Q: A binder at this site has to cover oily side chains, spread over helices, strands and loops, without stranding the polar backbone among them. The target is a FeoA domain protein from Clostridium, and the binder is a nanobody, numbered sequentially along its chain.

Target: MFANLSMNKLRKSKNMSESKNRLPVHKFGVNLTEIEVGKSAKVRELQGNTILIKMLKSMGIIPDTIIIKKSAILAEGPIVIEKGPMQFAVGYEMARNIIVDPI

Starting nanobody: QVQLQESGGGLVQAGGSLRLSCAASGRSISTYTVGWYRQAPGKERELVATIMYDGYTYYADSVRGRFTIARDNAKNTVYLQMNSLNPEDTAVYYCNAFPGVGSGEIAPVYWGQGTQVTVSS

Modelled complex:
Amino acid sequence: MFANLSMNKLRKSKNMSESKNRLPVHKFGVNLTEIEVGKSAKVRELQGNTILIKMLKSMGIIPDTIIIKKSAILAEGPIVIEKGPMQFAVGYEMARNIIVDPI
Amino acid sequence: QVQLQESGGGLVQAGGSLRLSCAASGRSISTYTVGWYRQAPGKERELVATIMYDGYTYYADSVRGRFTIARDNAKNTVYLQMNSLNPEDTAVYYCNAFPGVGSGEIAPVYWGQGTQVTVSS
């Protein structure tokens, strides 16, 4: 089991986590870049083009999947997530297309 | 696909030095982000140092100034030079790697099996 403690962010996301104890659900939803590092979330919807969606599905990232945001090293850089026993590096634009419900 | 093998661990006295190697096979990791992590008994795995795909480096506060991460692309290897070791550095050290992921890409993170470092007083 790999428990990867997230690397310290170089710059925090402006996802409004400080002013809210939990992220609100919007018409477009909250995406993976907008939740805090360390938080679990359930995938609600995959947005973006067919190629992007196929790539996510090939890695088992589909609606109702539980993921943990493990790290975000650089501003607008890759985000590392944990899905079950596996970890994935997710590009920033791809992460913006993963709509989640924070747990 | 990518296989990582750590080496260079062992027993060393406090104040000593060791150089760990994270050697990759299967594919070049010249443009991968590579990190060193450590896990002491009963503790969670923690980040030690990272060298990004573009060469940028990051160090945990506990090792800054003592440890140096460096890439040798000719040998497809990333090193962790550990100086001024103390007993609190005792742990299993792991490396991981993932490719430089473009903004619209996703890739698995690869891990090595670990190498033991033991620092005696």

What kind of evidence do we have?

A: Every structure and binding outcome here is a computer prediction, not a measurement. Each trial mutates the baseline, the best nanobody so far.

Q: In CDR3, the backbone of A107 hydrogen-bonds to target A89. Does A107M represent an improvement in binding?

A: No, a large predicted regression. The backbone bond survives, and methionine gains no contact. The contacts don't explain the loss, though a long side chain may fit poorly here.

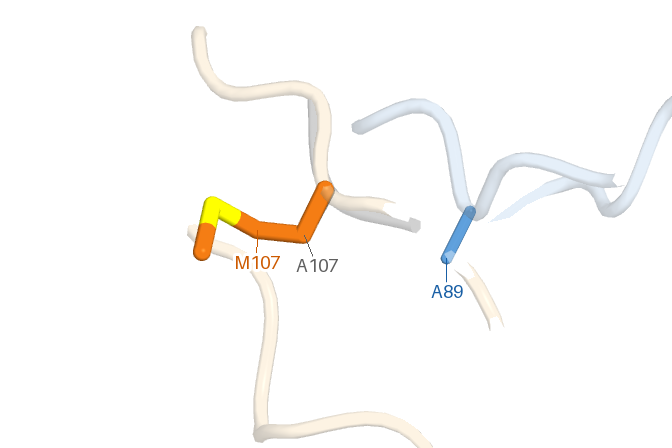
A107M beside target A89, with the old side chain in gray, the new one in orange and the target in blue. These views use one predicted model apiece and draw its polar contacts as dashes; the text goes by what most predictions agree on, which may be fewer bonds.

Q: E105V is paired with A107M. E105, also in CDR3, rests against target M55 and bonds through its backbone to target G91. Would dropping this pair mean missing a better binder?

A: No, predicted binding declines sharply. Both positions keep their contacts, but the pose shifts and binder S103 loses its backbone bond to target Y92. A107M is already costly alone, so the effect of E105V is unclear.

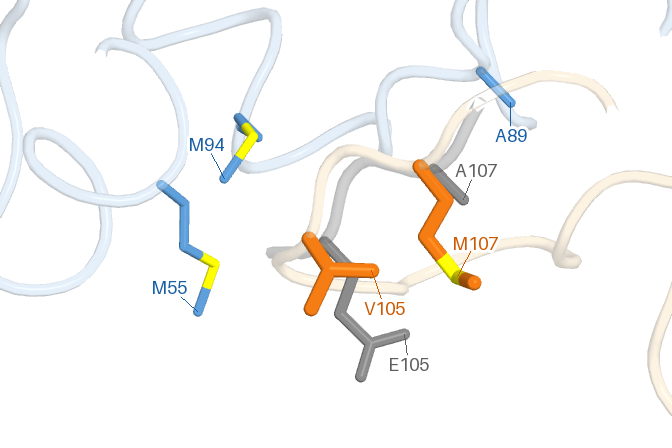
E105V and A107M with target M55, A89 and M94.

Q: Y56 in CDR2 grazes target L10, and G102 in CDR3 grazes target G91. Is a variant with Y56D and G102D going to bind worse?

A: No, about equally in the prediction. D56 has no steady contact, D102 still brushes G91, and binder Y58 now meets target L74. Both positions probably sit far enough out for a charge to stay in water. The baseline stands.

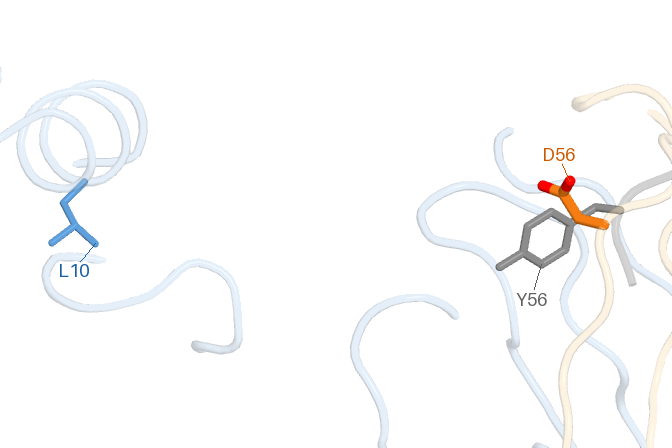
Y56D and target L10.

Q: S103 in CDR3 makes backbone hydrogen bonds to target Y92, E93 and M94, and leans on E93. Claim: S103M makes a better binder. Agree or disagree?

A: Disagree; it's predicted to be about equal, so serine stays. Methionine leans on Y92 instead and keeps the backbone bonds, which suggests that they matter more than the serine hydroxyl.

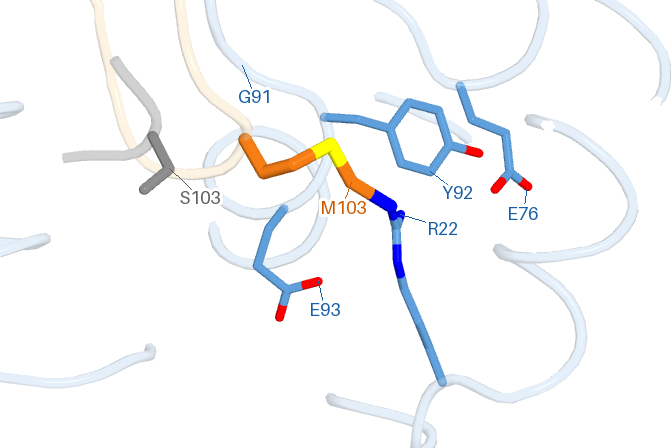
S103M near target G91, Y92 and E93, with the old binder overlaid on the new pose.

Q: G104D and I106T come together in CDR3. G104 lightly touches target M55, E93 and M94, while I106 nestles among target M55, M59, F88, V90 and M94. Is this variant predicted to bind more strongly?

A: No, it appears to bind far more weakly, and no reliable pose emerges. Threonine would bring a hydroxyl into an oily pocket, and aspartate would add charge near E93 while restricting the loop. Either could be responsible.

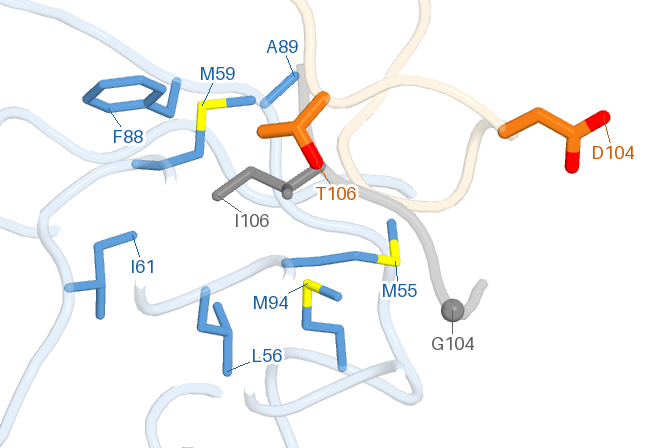
I106T and G104D overlaid on the earlier pose, near target M55, M59, F88 and M94.

Q: Return to A107, with its backbone bond to target A89. Rank A107E against the baseline: which binds more strongly?

A: The baseline, by a wide predicted margin. The variant has no dependable placement on the target. Glutamate is long, like methionine, and its charge may also be hard to keep hydrated beside the paired backbones.

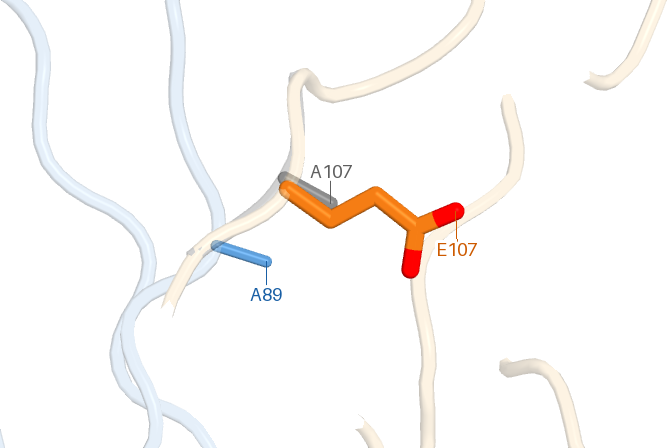
A107E and target A89.

Q: V101 in CDR3 sits against target P78 and A89, and S103 bonds to the backbone of target Y92, E93 and M94. Does V101L with S103P represent an improvement?

A: Yes, a predicted improvement, and this becomes the baseline. L101 contacts target A89 and V90, P103 keeps the backbone bonds and the E93 contact, and binder T50 now meets target I73. Proline has no backbone NH, so its carbonyl presumably accepts the bonds at the start of the target helix. Its ring may steady the loop while leucine reaches farther along the strand, but the credit belongs to the pair.

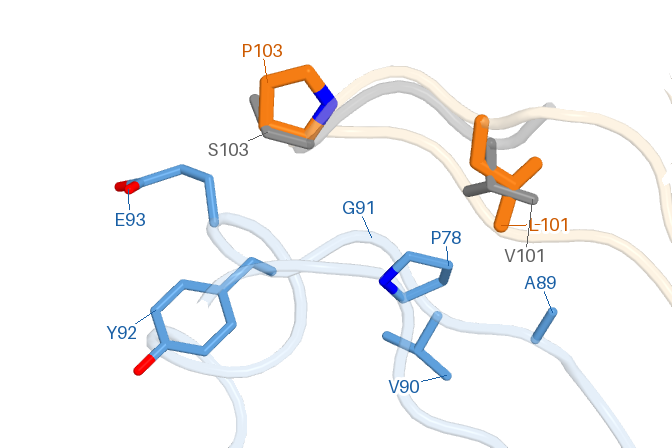
V101L and S103P with target P78, A89, V90, Y92 and E93.

Q: A107 still pairs with the backbone of target A89. Would dropping A107V mean missing a better binder?

A: No, it's predicted to bind about the same, so alanine stays. The backbone bond holds, and binder L101 picks up target P78. The position seems to accept a compact side chain, unlike the longer methionine and glutamate.

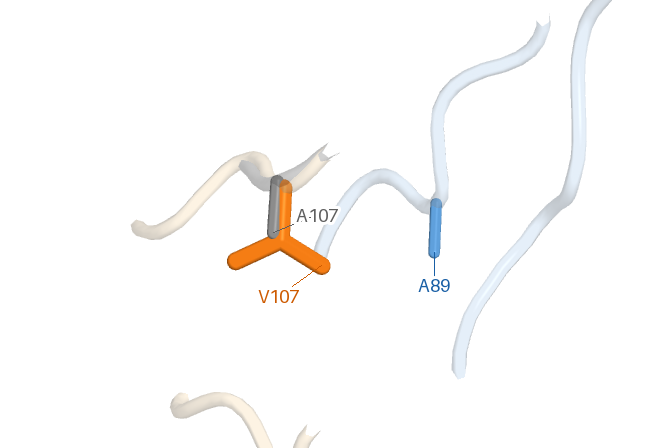
A107V and target A89.

Q: T50 in CDR2 touches target I73. V109 in CDR3 lies against target Q87, F88 and A89, with a backbone bond to Q87. Is a variant with T50A and V109I going to bind worse?

A: Yes, far worse in the prediction. A50 hardly reaches I73. I109 keeps its partners and adds target V80, but binder F98 loses V80 and binder L101 loses target V90. Isoleucine may crowd its neighbours, or alanine may leave a gap; the trial can't separate the two.

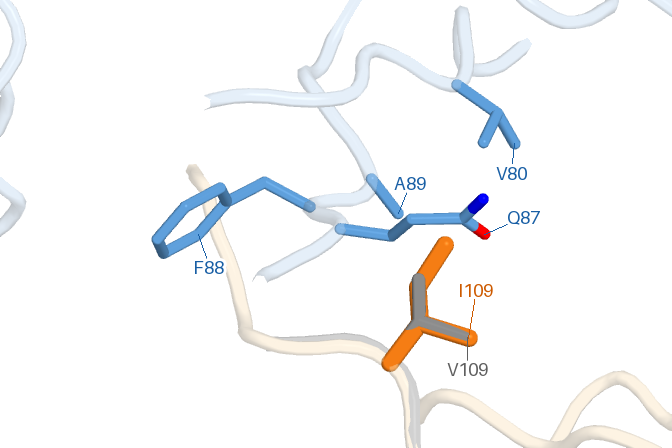
V109I with target V80, Q87, F88 and A89.

Q: L101 rests on target A89 and V90. Claim: L101Y is a better binder than the baseline. Agree or disagree?

A: Disagree; it's expected to bind much worse. Tyrosine keeps only A89, and binder F98 loses target V80. The rigid ring is probably too bulky to settle where leucine does.

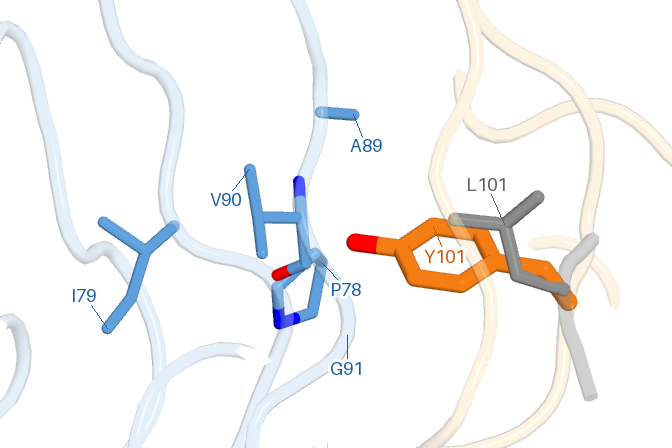
L101Y near target P78, A89 and V90, with the old binder overlaid on the new pose.

Q: T33 in CDR1 has no consistent contact with the target. Is T33N predicted to bind more strongly?

A: Yes, it appears stronger, and N33 joins L101 and P103 in the baseline. Asparagine just brushes target P78, binder V109 gains target V80, and binder L101 loses target V90. These small shifts don't clearly explain the gain, which may come indirectly from how the loops sit.

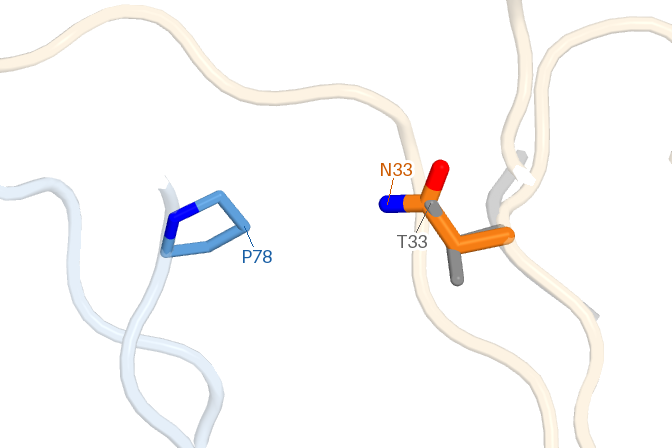
T33N and target P78.

Q: L101 now contacts target A89, and I106 fills the pocket of target M55, M59, F88, V90 and M94. Rank L101G with I106P against the baseline.

A: The baseline is predicted to bind far more strongly, and the variant finds no convincing pose. Glycine removes a nonpolar side chain, while proline would fill the pocket poorly and could kink the stretch that pairs with the target strand. Their shares of the loss are unknown.

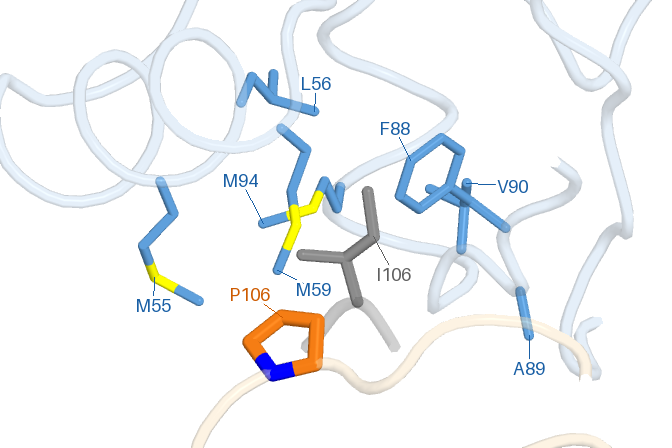
I106P overlaid on the earlier pose, among target M55, M59, F88, V90 and M94.

Q: N33 makes only glancing contact with target P78. Does N33I represent an improvement?

A: No, a predicted regression. Isoleucine also just skims P78, and binder L101 regains target V90, so the contacts offer no explanation. Threonine and isoleucine both branch close to the backbone and both trail asparagine, hinting that shape or the amide matters here.

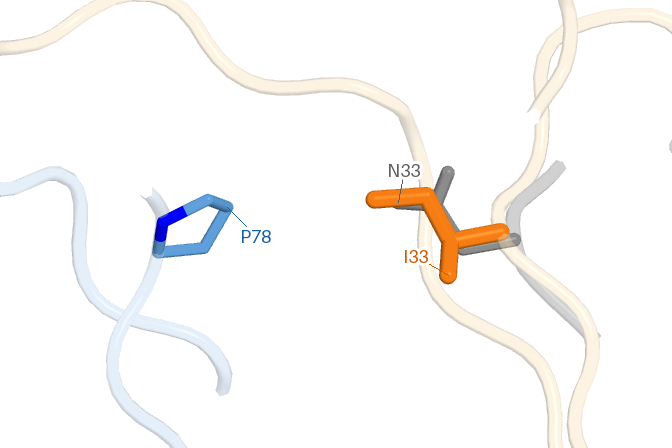
N33I and target P78.

Q: V109 lies against target V80, Q87, F88 and A89, with its backbone bonded to Q87. Would dropping V109W mean missing a better binder?

A: No, predicted binding falls steeply, with no trustworthy pose. Tryptophan probably overfills the space and pushes the paired backbones apart. That would fit the crowding suspected with isoleucine, although V109I is never tested alone.

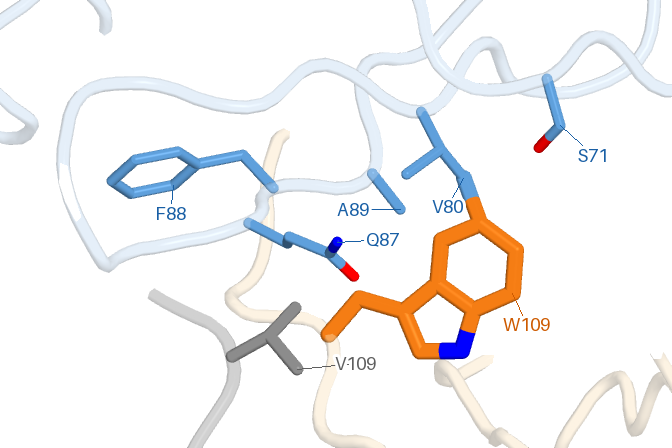
V109W with target V80, Q87, F88 and A89.

Q: L101V and P103S restore the starting residues. L101 touches target A89, and P103 leans on target E93 and bonds to the backbone of Y92, E93 and M94. Is this variant going to bind worse?

A: Yes, it's predicted to be worse. Serine keeps proline's contacts, but valine only skims target P78, A89 and G91. The leucine and proline pair evidently still helps with N33 present, perhaps through reach and loop stiffness.

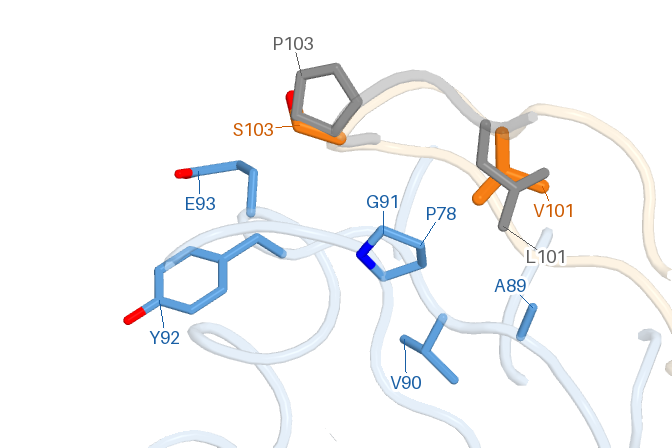
L101V and P103S with target P78, A89, G91, Y92 and E93.

Q: A107 keeps its backbone bond to target A89, now with N33 in the baseline. Claim: A107V makes a better binder here. Agree or disagree?

A: Disagree; the prediction is again about equal. The bond persists, binder L101 gains target P78 and V90, and binder V109 loses target V80. Valine seems to redistribute the packing without benefit, so alanine stays.

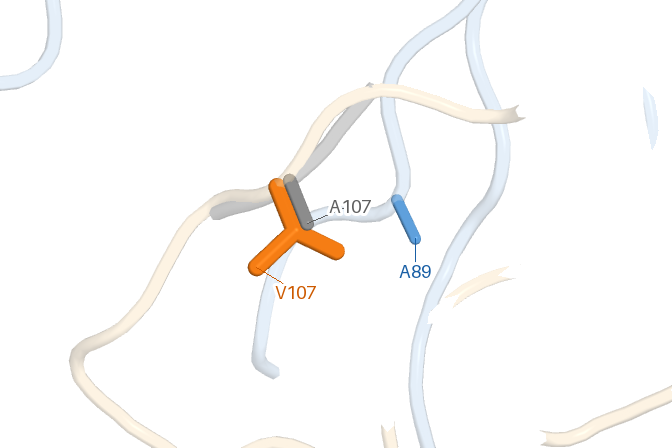
A107V next to target A89.

Q: Which design comes out best overall?

A: The one carrying T33N, V101L and S103P. It is predicted to bind far better than the starting nanobody, and its interface is modelled with confidence.

Final nanobody: QVQLQESGGGLVQAGGSLRLSCAASGRSISTYNVGWYRQAPGKERELVATIMYDGYTYYADSVRGRFTIARDNAKNTVYLQMNSLNPEDTAVYYCNAFPGLGPGEIAPVYWGQGTQVTVSS

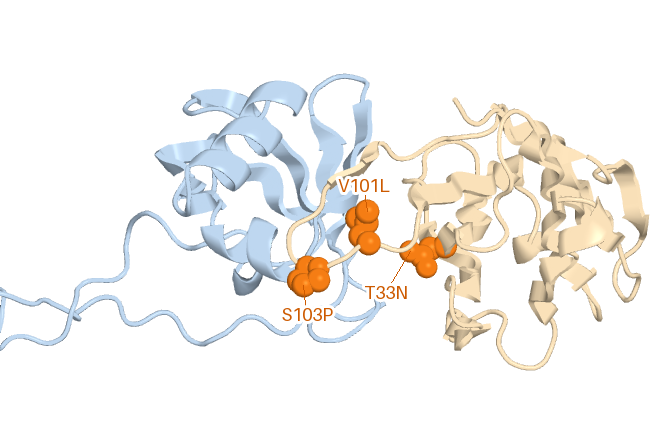
The final complex, with the target in pale blue, the binder in pale orange and the side chains that differ from the start as orange spheres.

Q: What does this target want from a binder?

A: The predictions favor a CDR3 that runs along the target's strand, with the backbones of binder E105, A107 and V109 bonded to target G91, A89 and Q87. Binder position 103 bonds to the start of the helix at target Y92, E93 and M94, and binder I106 supplies a branched, oily side chain to the pocket of target M55, M59, F88, V90 and M94.

Around that core, binder F98 covers target P78, V80 and A89, and framework W111 hydrogen-bonds to target Q87. Binder L47, T50, M52, Y56 and Y58 together cover target I73 and L74.

On the binder, the predictions favor leucine at 101 together with proline at 103, asparagine at 33, alanine or valine at 107, and valine at 109. They argue against long side chains at 107, tyrosine at 101, tryptophan at 109 and isoleucine at 33. Keeping T50, G104 and I106 also looks prudent, though they change only in paired mutations, all with large predicted losses.